Side-chain edits in a minibinder against a DUF2187 protein

The target is a DUF2187 domain-containing protein from Ligilactobacillus.

Target sequence: MLNNFLGKNVRIIDDDNMEWRGYVRSIETPEDSDDGQWWLDIVNVNKPGFKTGLSISEHEIKEISEII

Starting binder sequence: SNMTPLEKFEEVLKILKEIKEILESEEGPFISVAATREIQKKFRKILKLLDGNPVGEEIAKKVDLSKVLVKDLAKDIEKAIKLIEEAIKKEQ

Computed backbone of the complex, before any changes:
């Protein structure tokens, strides 16, 4: 499911109900990650302090959808 | 949230000190991937607490999470701590 967002612009609602928008540059699968979770690396994040991007795990994502 | 501005500033100060402790625990000059992820998560909470507050914008300008060296990000965190300490003083 989360692999389908690779290379797409997304809207995310995190576990604190904060909204994020950006481009999914890369995804770590549960097989490859240290904690067995999916991790998304999001770039072009429109928030101060996250110039190189956001790293967010599947458990921190409440909602995710593609931005058309 | 029912938190007052002062209570929010106190919580932000606590979180900034936690970030400082994470940086002080790093073994090398470079910030590890695990530390980077934890620091990003904590910084997201800071931005949430200060949403709509000019102090949050000032902190975001002082802290550059793209920095890879422990000492460089630690300097940014110290600047943010000073900012929030001043905000707390004004609110009292």

All structures and binding effects described here are inferred by computation rather than observed in experiments.

The first mutant carries Arg44→Pro, in the binder's second helix. The starting design cannot be placed reliably on the target, so the arginine has no assignable partners. In the presence of proline, predicted binding appears diminished. The mutant's placement is also uncertain. Proline lacks a backbone amide hydrogen and tends to break helices, which may account for the loss.

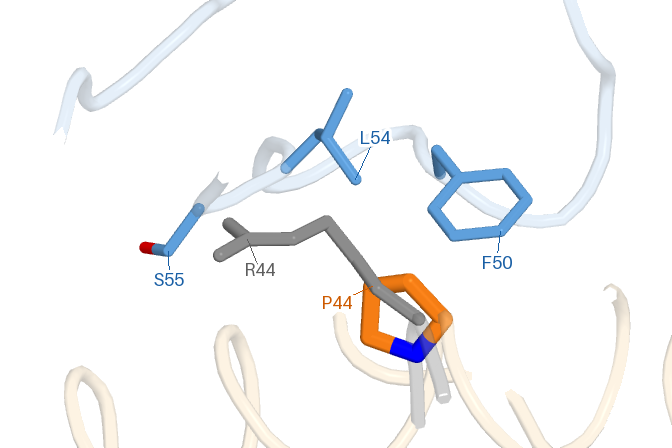
Arg44→Pro, with the old binder laid onto the new pose, the old side chain in gray, the new one in orange, and target Phe50, Leu54 and Ser55 in blue. Throughout, dashed lines are the polar contacts of just the one model drawn; the text goes by what most predictions agree on, which may be fewer bonds.

Gln40→Asp, again made in the starting design, lies one turn earlier, at a glutamine whose contacts are likewise unknown. What this edit produces is weaker predicted binding. No dependable complex emerges to explain it, although aspartate is generally a poorer helix former than glutamine.

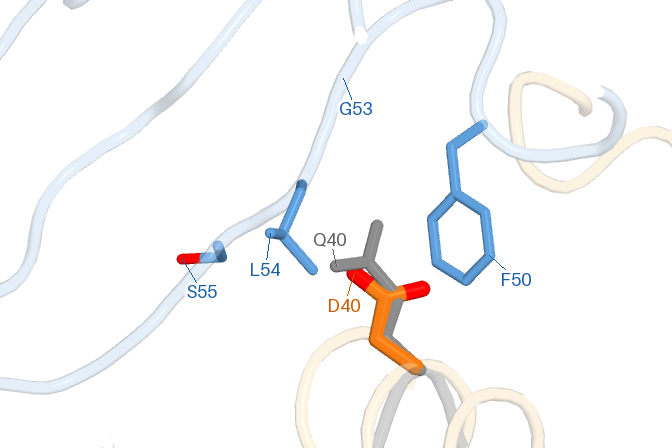
Gln40→Asp, shown with target Phe50, Gly53, Leu54 and Ser55.

Arg44→Leu exchanges the charged arginine, still without defined partners, for a hydrophobic side chain. This mutant behaves in the prediction as a compromised binder, and its position on the target stays unresolved. Leucine suits helices well, so the result suggests that arginine supplies something beyond helical stability.

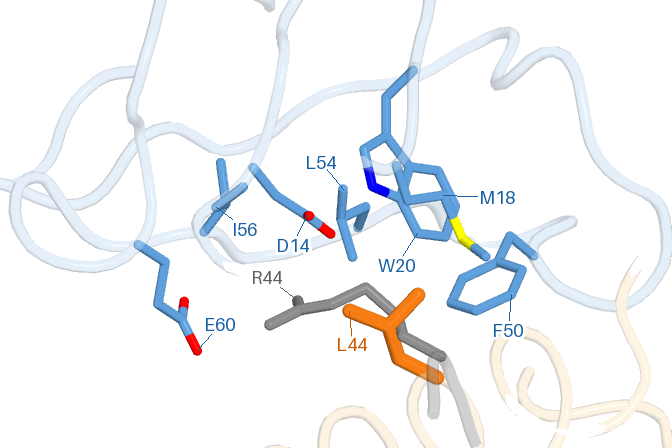
Arg44→Leu, with target residues including Asp14, Trp20, Phe50 and Glu60.

Asp64→Glu lengthens an acidic loop residue of the binder, whose contacts are undetermined, by one methylene group. Think of it as a neutral edit for predicted binding. The complex remains uncertain, so the result only hints that either acid will serve, and aspartate is retained.

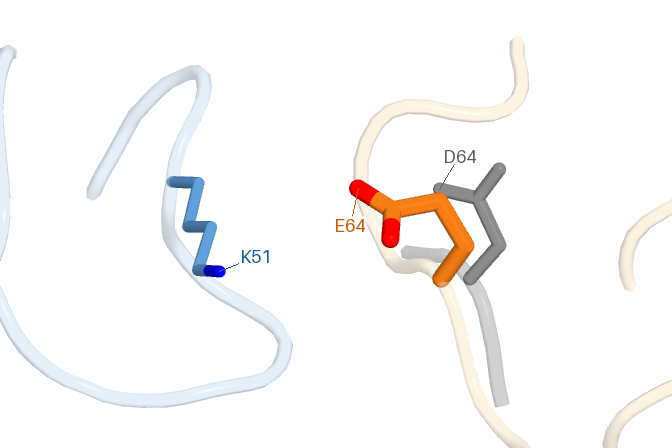
Asp64→Glu, shown with target Lys51.

Lys79→Glu reverses a charge in the binder's fourth helix, where no partner can be named for the lysine. With glutamate present, modelled binding appears essentially unaffected. There is still no trustworthy arrangement of the two proteins, and this position may simply lie away from the target. The starting design remains the running best.

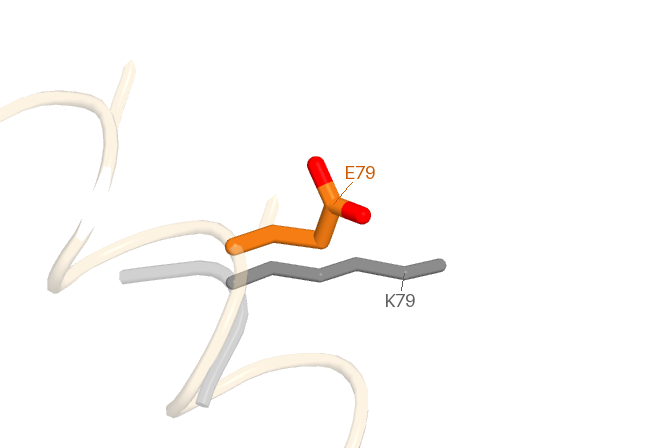
Lys79→Glu, with no target residue near enough to draw.

Lys48→Ala trims a long, charged side chain in the second helix, again without assignable contacts, to a methyl group. What it produces is far tighter predicted binding, and the mutant becomes the running best. The binder now takes a well-defined position, with Ala48 resting against target Asp16 and Met18. Lysine might seem the natural partner for an aspartate, but size probably matters more here: a small side chain may let the whole helix settle against the target.

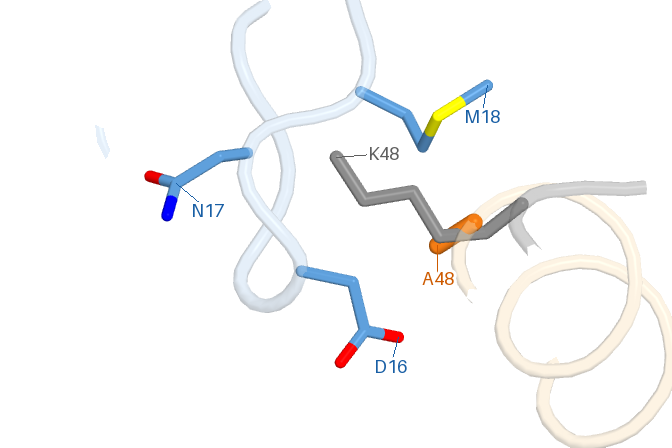
Lys48→Ala, shown with target Asp16, Asn17 and Met18.

Arg44→Tyr is made on this new background, where the arginine's role is visible. It forms salt bridges with target Asp14, Asp15 and Glu60 and lies against Trp20, Phe50 and Ile56. The mutant is predicted to be a severely compromised binder, and it loses its defined placement. Tyrosine offers a hydrophobic surface but no positive charge, which this acidic cluster seems to require.

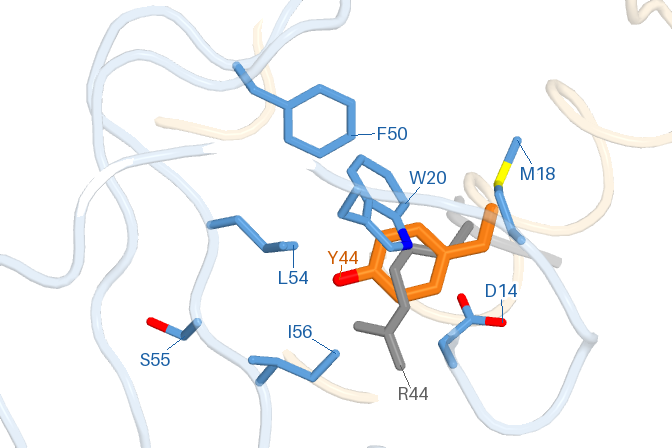
Arg44→Tyr, with target residues including Asp14, Trp20, Phe50 and Ile56.

Val68→Ile slightly enlarges a binder loop residue that makes no lasting contact with the target. Count this edit as neutral for computed binding. Isoleucine does not engage the target either, which probably explains the indifference, and valine stays.

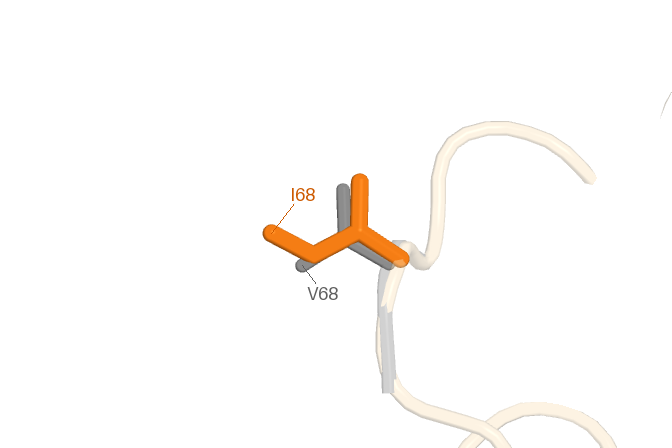
Val68→Ile, with no target residue within drawing distance.

Asp64→Gly removes a loop side chain that, in the running best, lies against target Lys51 and forms a salt bridge with it. In the presence of glycine, predicted binding appears diminished. Gly64 holds no steady contact. Elsewhere, binder Arg44 loses its salt bridge to target Asp15 and binder Leu65 its packing against target Gly49, while binder Arg37 gains contact with target Ser55. Losing the charge pair with Lys51 is the simplest explanation, and it agrees with the earlier tolerance of glutamate.

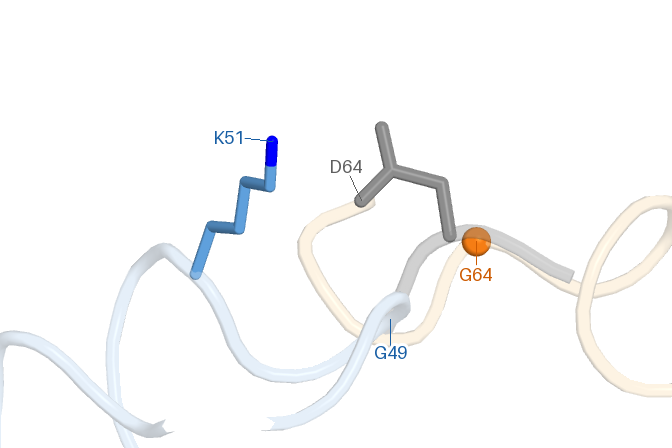
Asp64→Gly, shown with target Gly49 and Lys51.

Ser66→Gly removes another side chain from the same loop, one that sits against target Thr52. The result is tighter predicted binding, and the edit joins Ala48 in the running best. Gly66 only grazes target Gly49 and Thr52, so direct contacts do not explain the gain. Glycine can adopt backbone angles that are costly for other residues, and may let the loop take a more favorable shape.

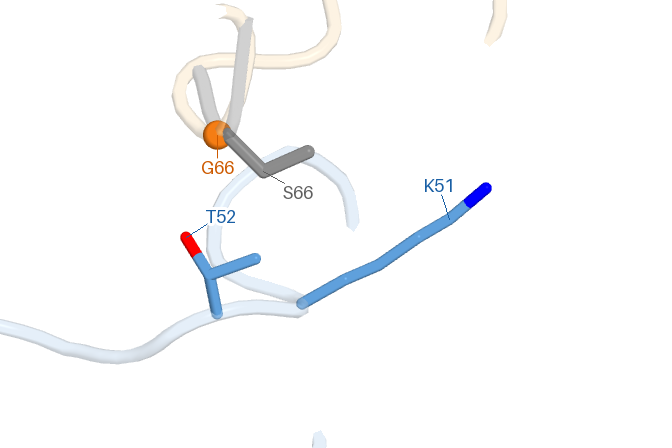
Ser66→Gly, shown with target Lys51 and Thr52.

Gly66→Ala adds a methyl group to that glycine, with its faint contacts to target Gly49 and Thr52. In the model, this mutant behaves as a much poorer binder. Ala66 packs against Thr52, as serine did, while binder Lys41 gains a salt bridge to target Glu60 and binder Arg44 loses the one to target Asp15. Both serine and alanine thus touch Thr52 more firmly than glycine and fare worse, suggesting that even a small side chain strains or crowds the loop.

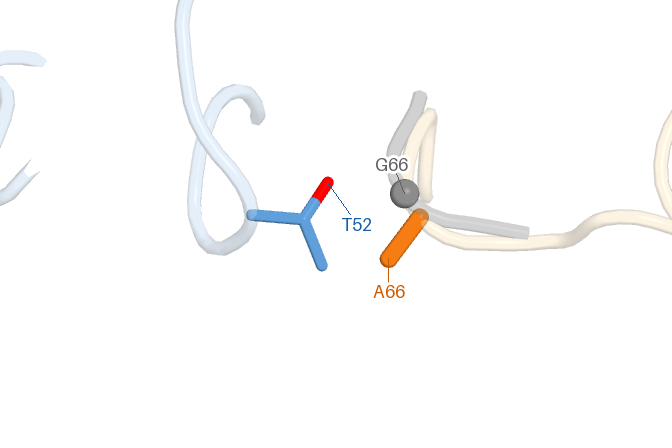
Gly66→Ala, shown with target Thr52.

Arg44→Ile puts a branched hydrocarbon in place of the arginine that bridges target Asp14, Asp15 and Glu60 and leans on Trp20, Phe50 and Ile56. Think of it as a large downgrade to predicted binding. The binder can no longer be placed with confidence. Proline, leucine, tyrosine and isoleucine all fall short here, probably because none combines a long nonpolar stem with a positively charged tip.

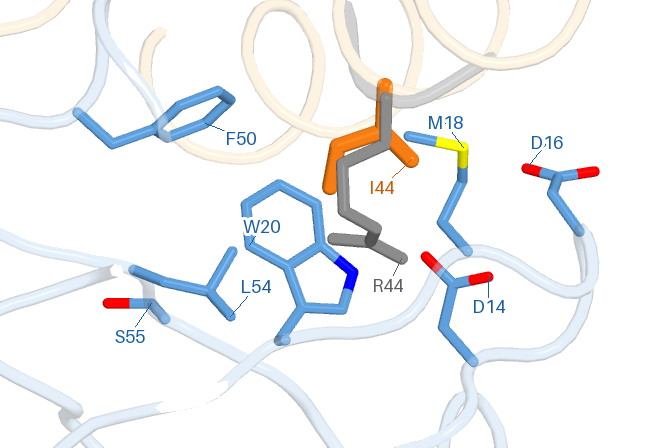
Arg44→Ile, with target residues including Asp14, Trp20, Phe50 and Leu54.

Arg37→Ala shortens another arginine of the second helix. This one forms a salt bridge with target Glu28, packs against Trp39 and hydrogen-bonds to Ser55. With alanine present, computed binding appears greatly diminished, and no reliable complex remains. A methyl group cannot reproduce those interactions, so Arg37 likely acts as a second anchor, two helical turns from Arg44.

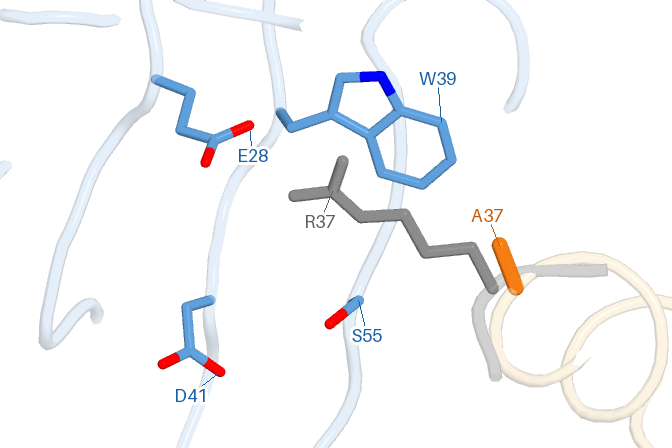
Arg37→Ala, shown with target Glu28, Trp39, Asp41 and Ser55.

Lys41→Asn changes a residue between the two arginines that only brushes target Asp15 and Glu60. What the edit produces is weaker predicted binding, even though Asn41 makes a hydrogen bond to Glu60. Lysine may help through longer-range attraction to the acidic surface, and asparagine is less suited to a helix. Either cost could outweigh the new bond.

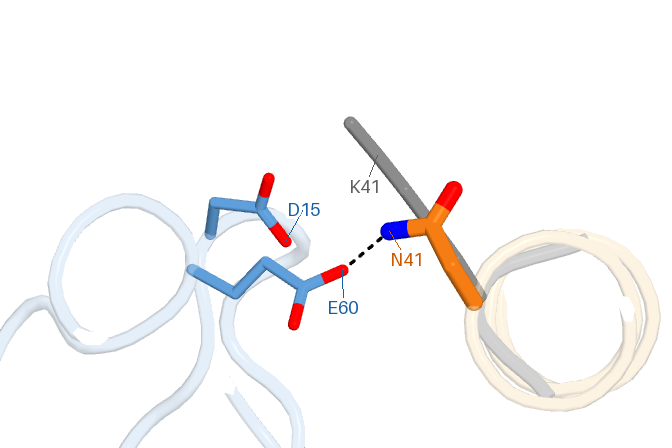
Lys41→Asn, shown with target Asp15 and Glu60.

Leu65→Gly removes a loop side chain that packs against target Gly49 and Phe50, at a residue whose backbone also hydrogen-bonds to that of Gly49. The mutant is predicted to be a greatly improved binder and becomes the running best. Gly65 keeps the backbone bond, and the second helix gains packing: binder Gln40 against target Ser55, binder Phe43 against target Gly49, and binder Arg44 against target Leu54.

Some polar contacts are lost, namely the hydrogen bonds from binder Arg37 to target Ser55 and from binder Gln40 to the backbone of target Gly53, and the salt bridge from binder Arg44 to target Asp15. That bridge is therefore unlikely to be essential. A plausible reading is that removing leucine's bulk lets the target's loop fit more closely against the helix.

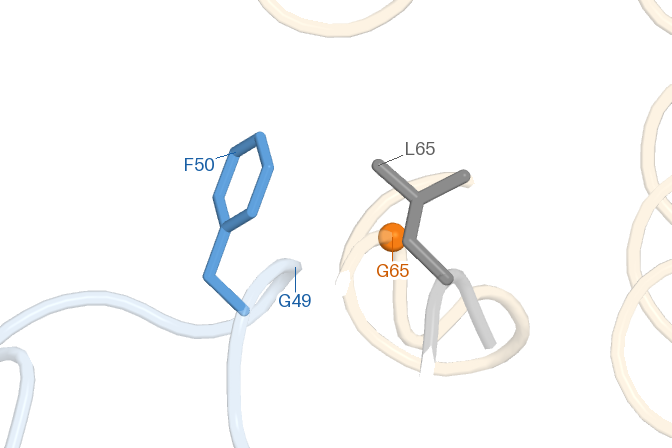
Leu65→Gly, shown with target Gly49 and Phe50.

Ala48→Phe places an aromatic ring where the binder's alanine meets target Asp16 and Met18. Think of this edit as a downgrade to expected binding, and it is not kept. Phe48 touches the same residues, but binder Arg44 loses its salt bridge to target Asp14 and binder Asp51 loses contact with target Met18. As with lysine, the larger side chain probably props the helix away from the surface.

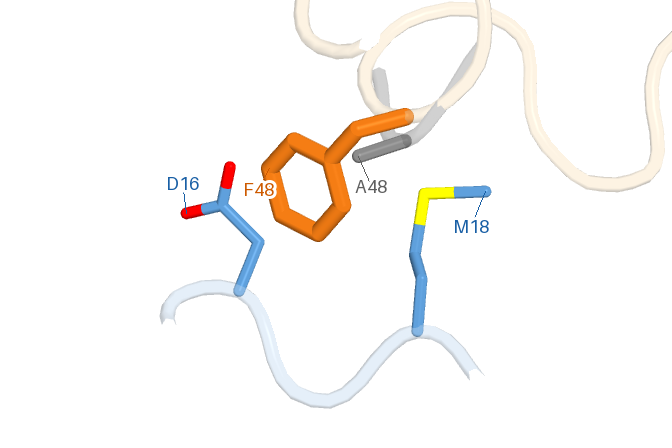
Ala48→Phe, shown with target Asp16 and Met18.

The best design overall is Lys48→Ala/Leu65→Gly/Ser66→Gly. It has a confidently modelled interface and is predicted to bind far better than the starting design.

Final binder sequence: SNMTPLEKFEEVLKILKEIKEILESEEGPFISVAATREIQKKFRKILALLDGNPVGEEIAKKVDGGKVLVKDLAKDIEKAIKLIEEAIKKEQ

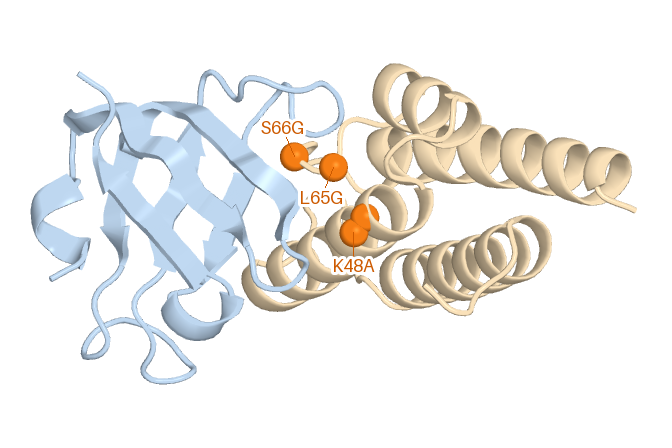
The whole final complex, with the target in pale blue, the binder in pale orange and the side chains that differ from the start as orange spheres.

Against this target, the predictions favor a helix that presents two arginines. Binder Arg44 pairs with target Asp14 and Glu60, lies against Trp20, Phe50, Leu54 and Ile56, and hydrogen-bonds to the backbone of Ser55. Binder Arg37 pairs with target Glu28 and rests on Trp39. Lysine is preferred to asparagine at binder position 41, and position 48 does best with the small alanine. The model also places binder Gln40 and Phe43 against target Phe50, binder Lys45 against target Asp16, and binder Asp51 against target Met18, although of these only Gln40 is tested by an edit.

Along the target loop from Pro48 to Thr52, the predictions favor a close approach by the backbone. Binder Ala60 and Gly65 both make backbone hydrogen bonds with target Gly49, glycine is preferred at binder positions 65 and 66, and an acidic residue suits position 64, where aspartate hydrogen-bonds to target Lys51 and Thr52 in the final complex. The predictions argue against uncharged replacements for either arginine, aspartate at binder position 40, bulk at 48, removal of the side chain at 64, and side chains at 65 or 66, even when these touch the target.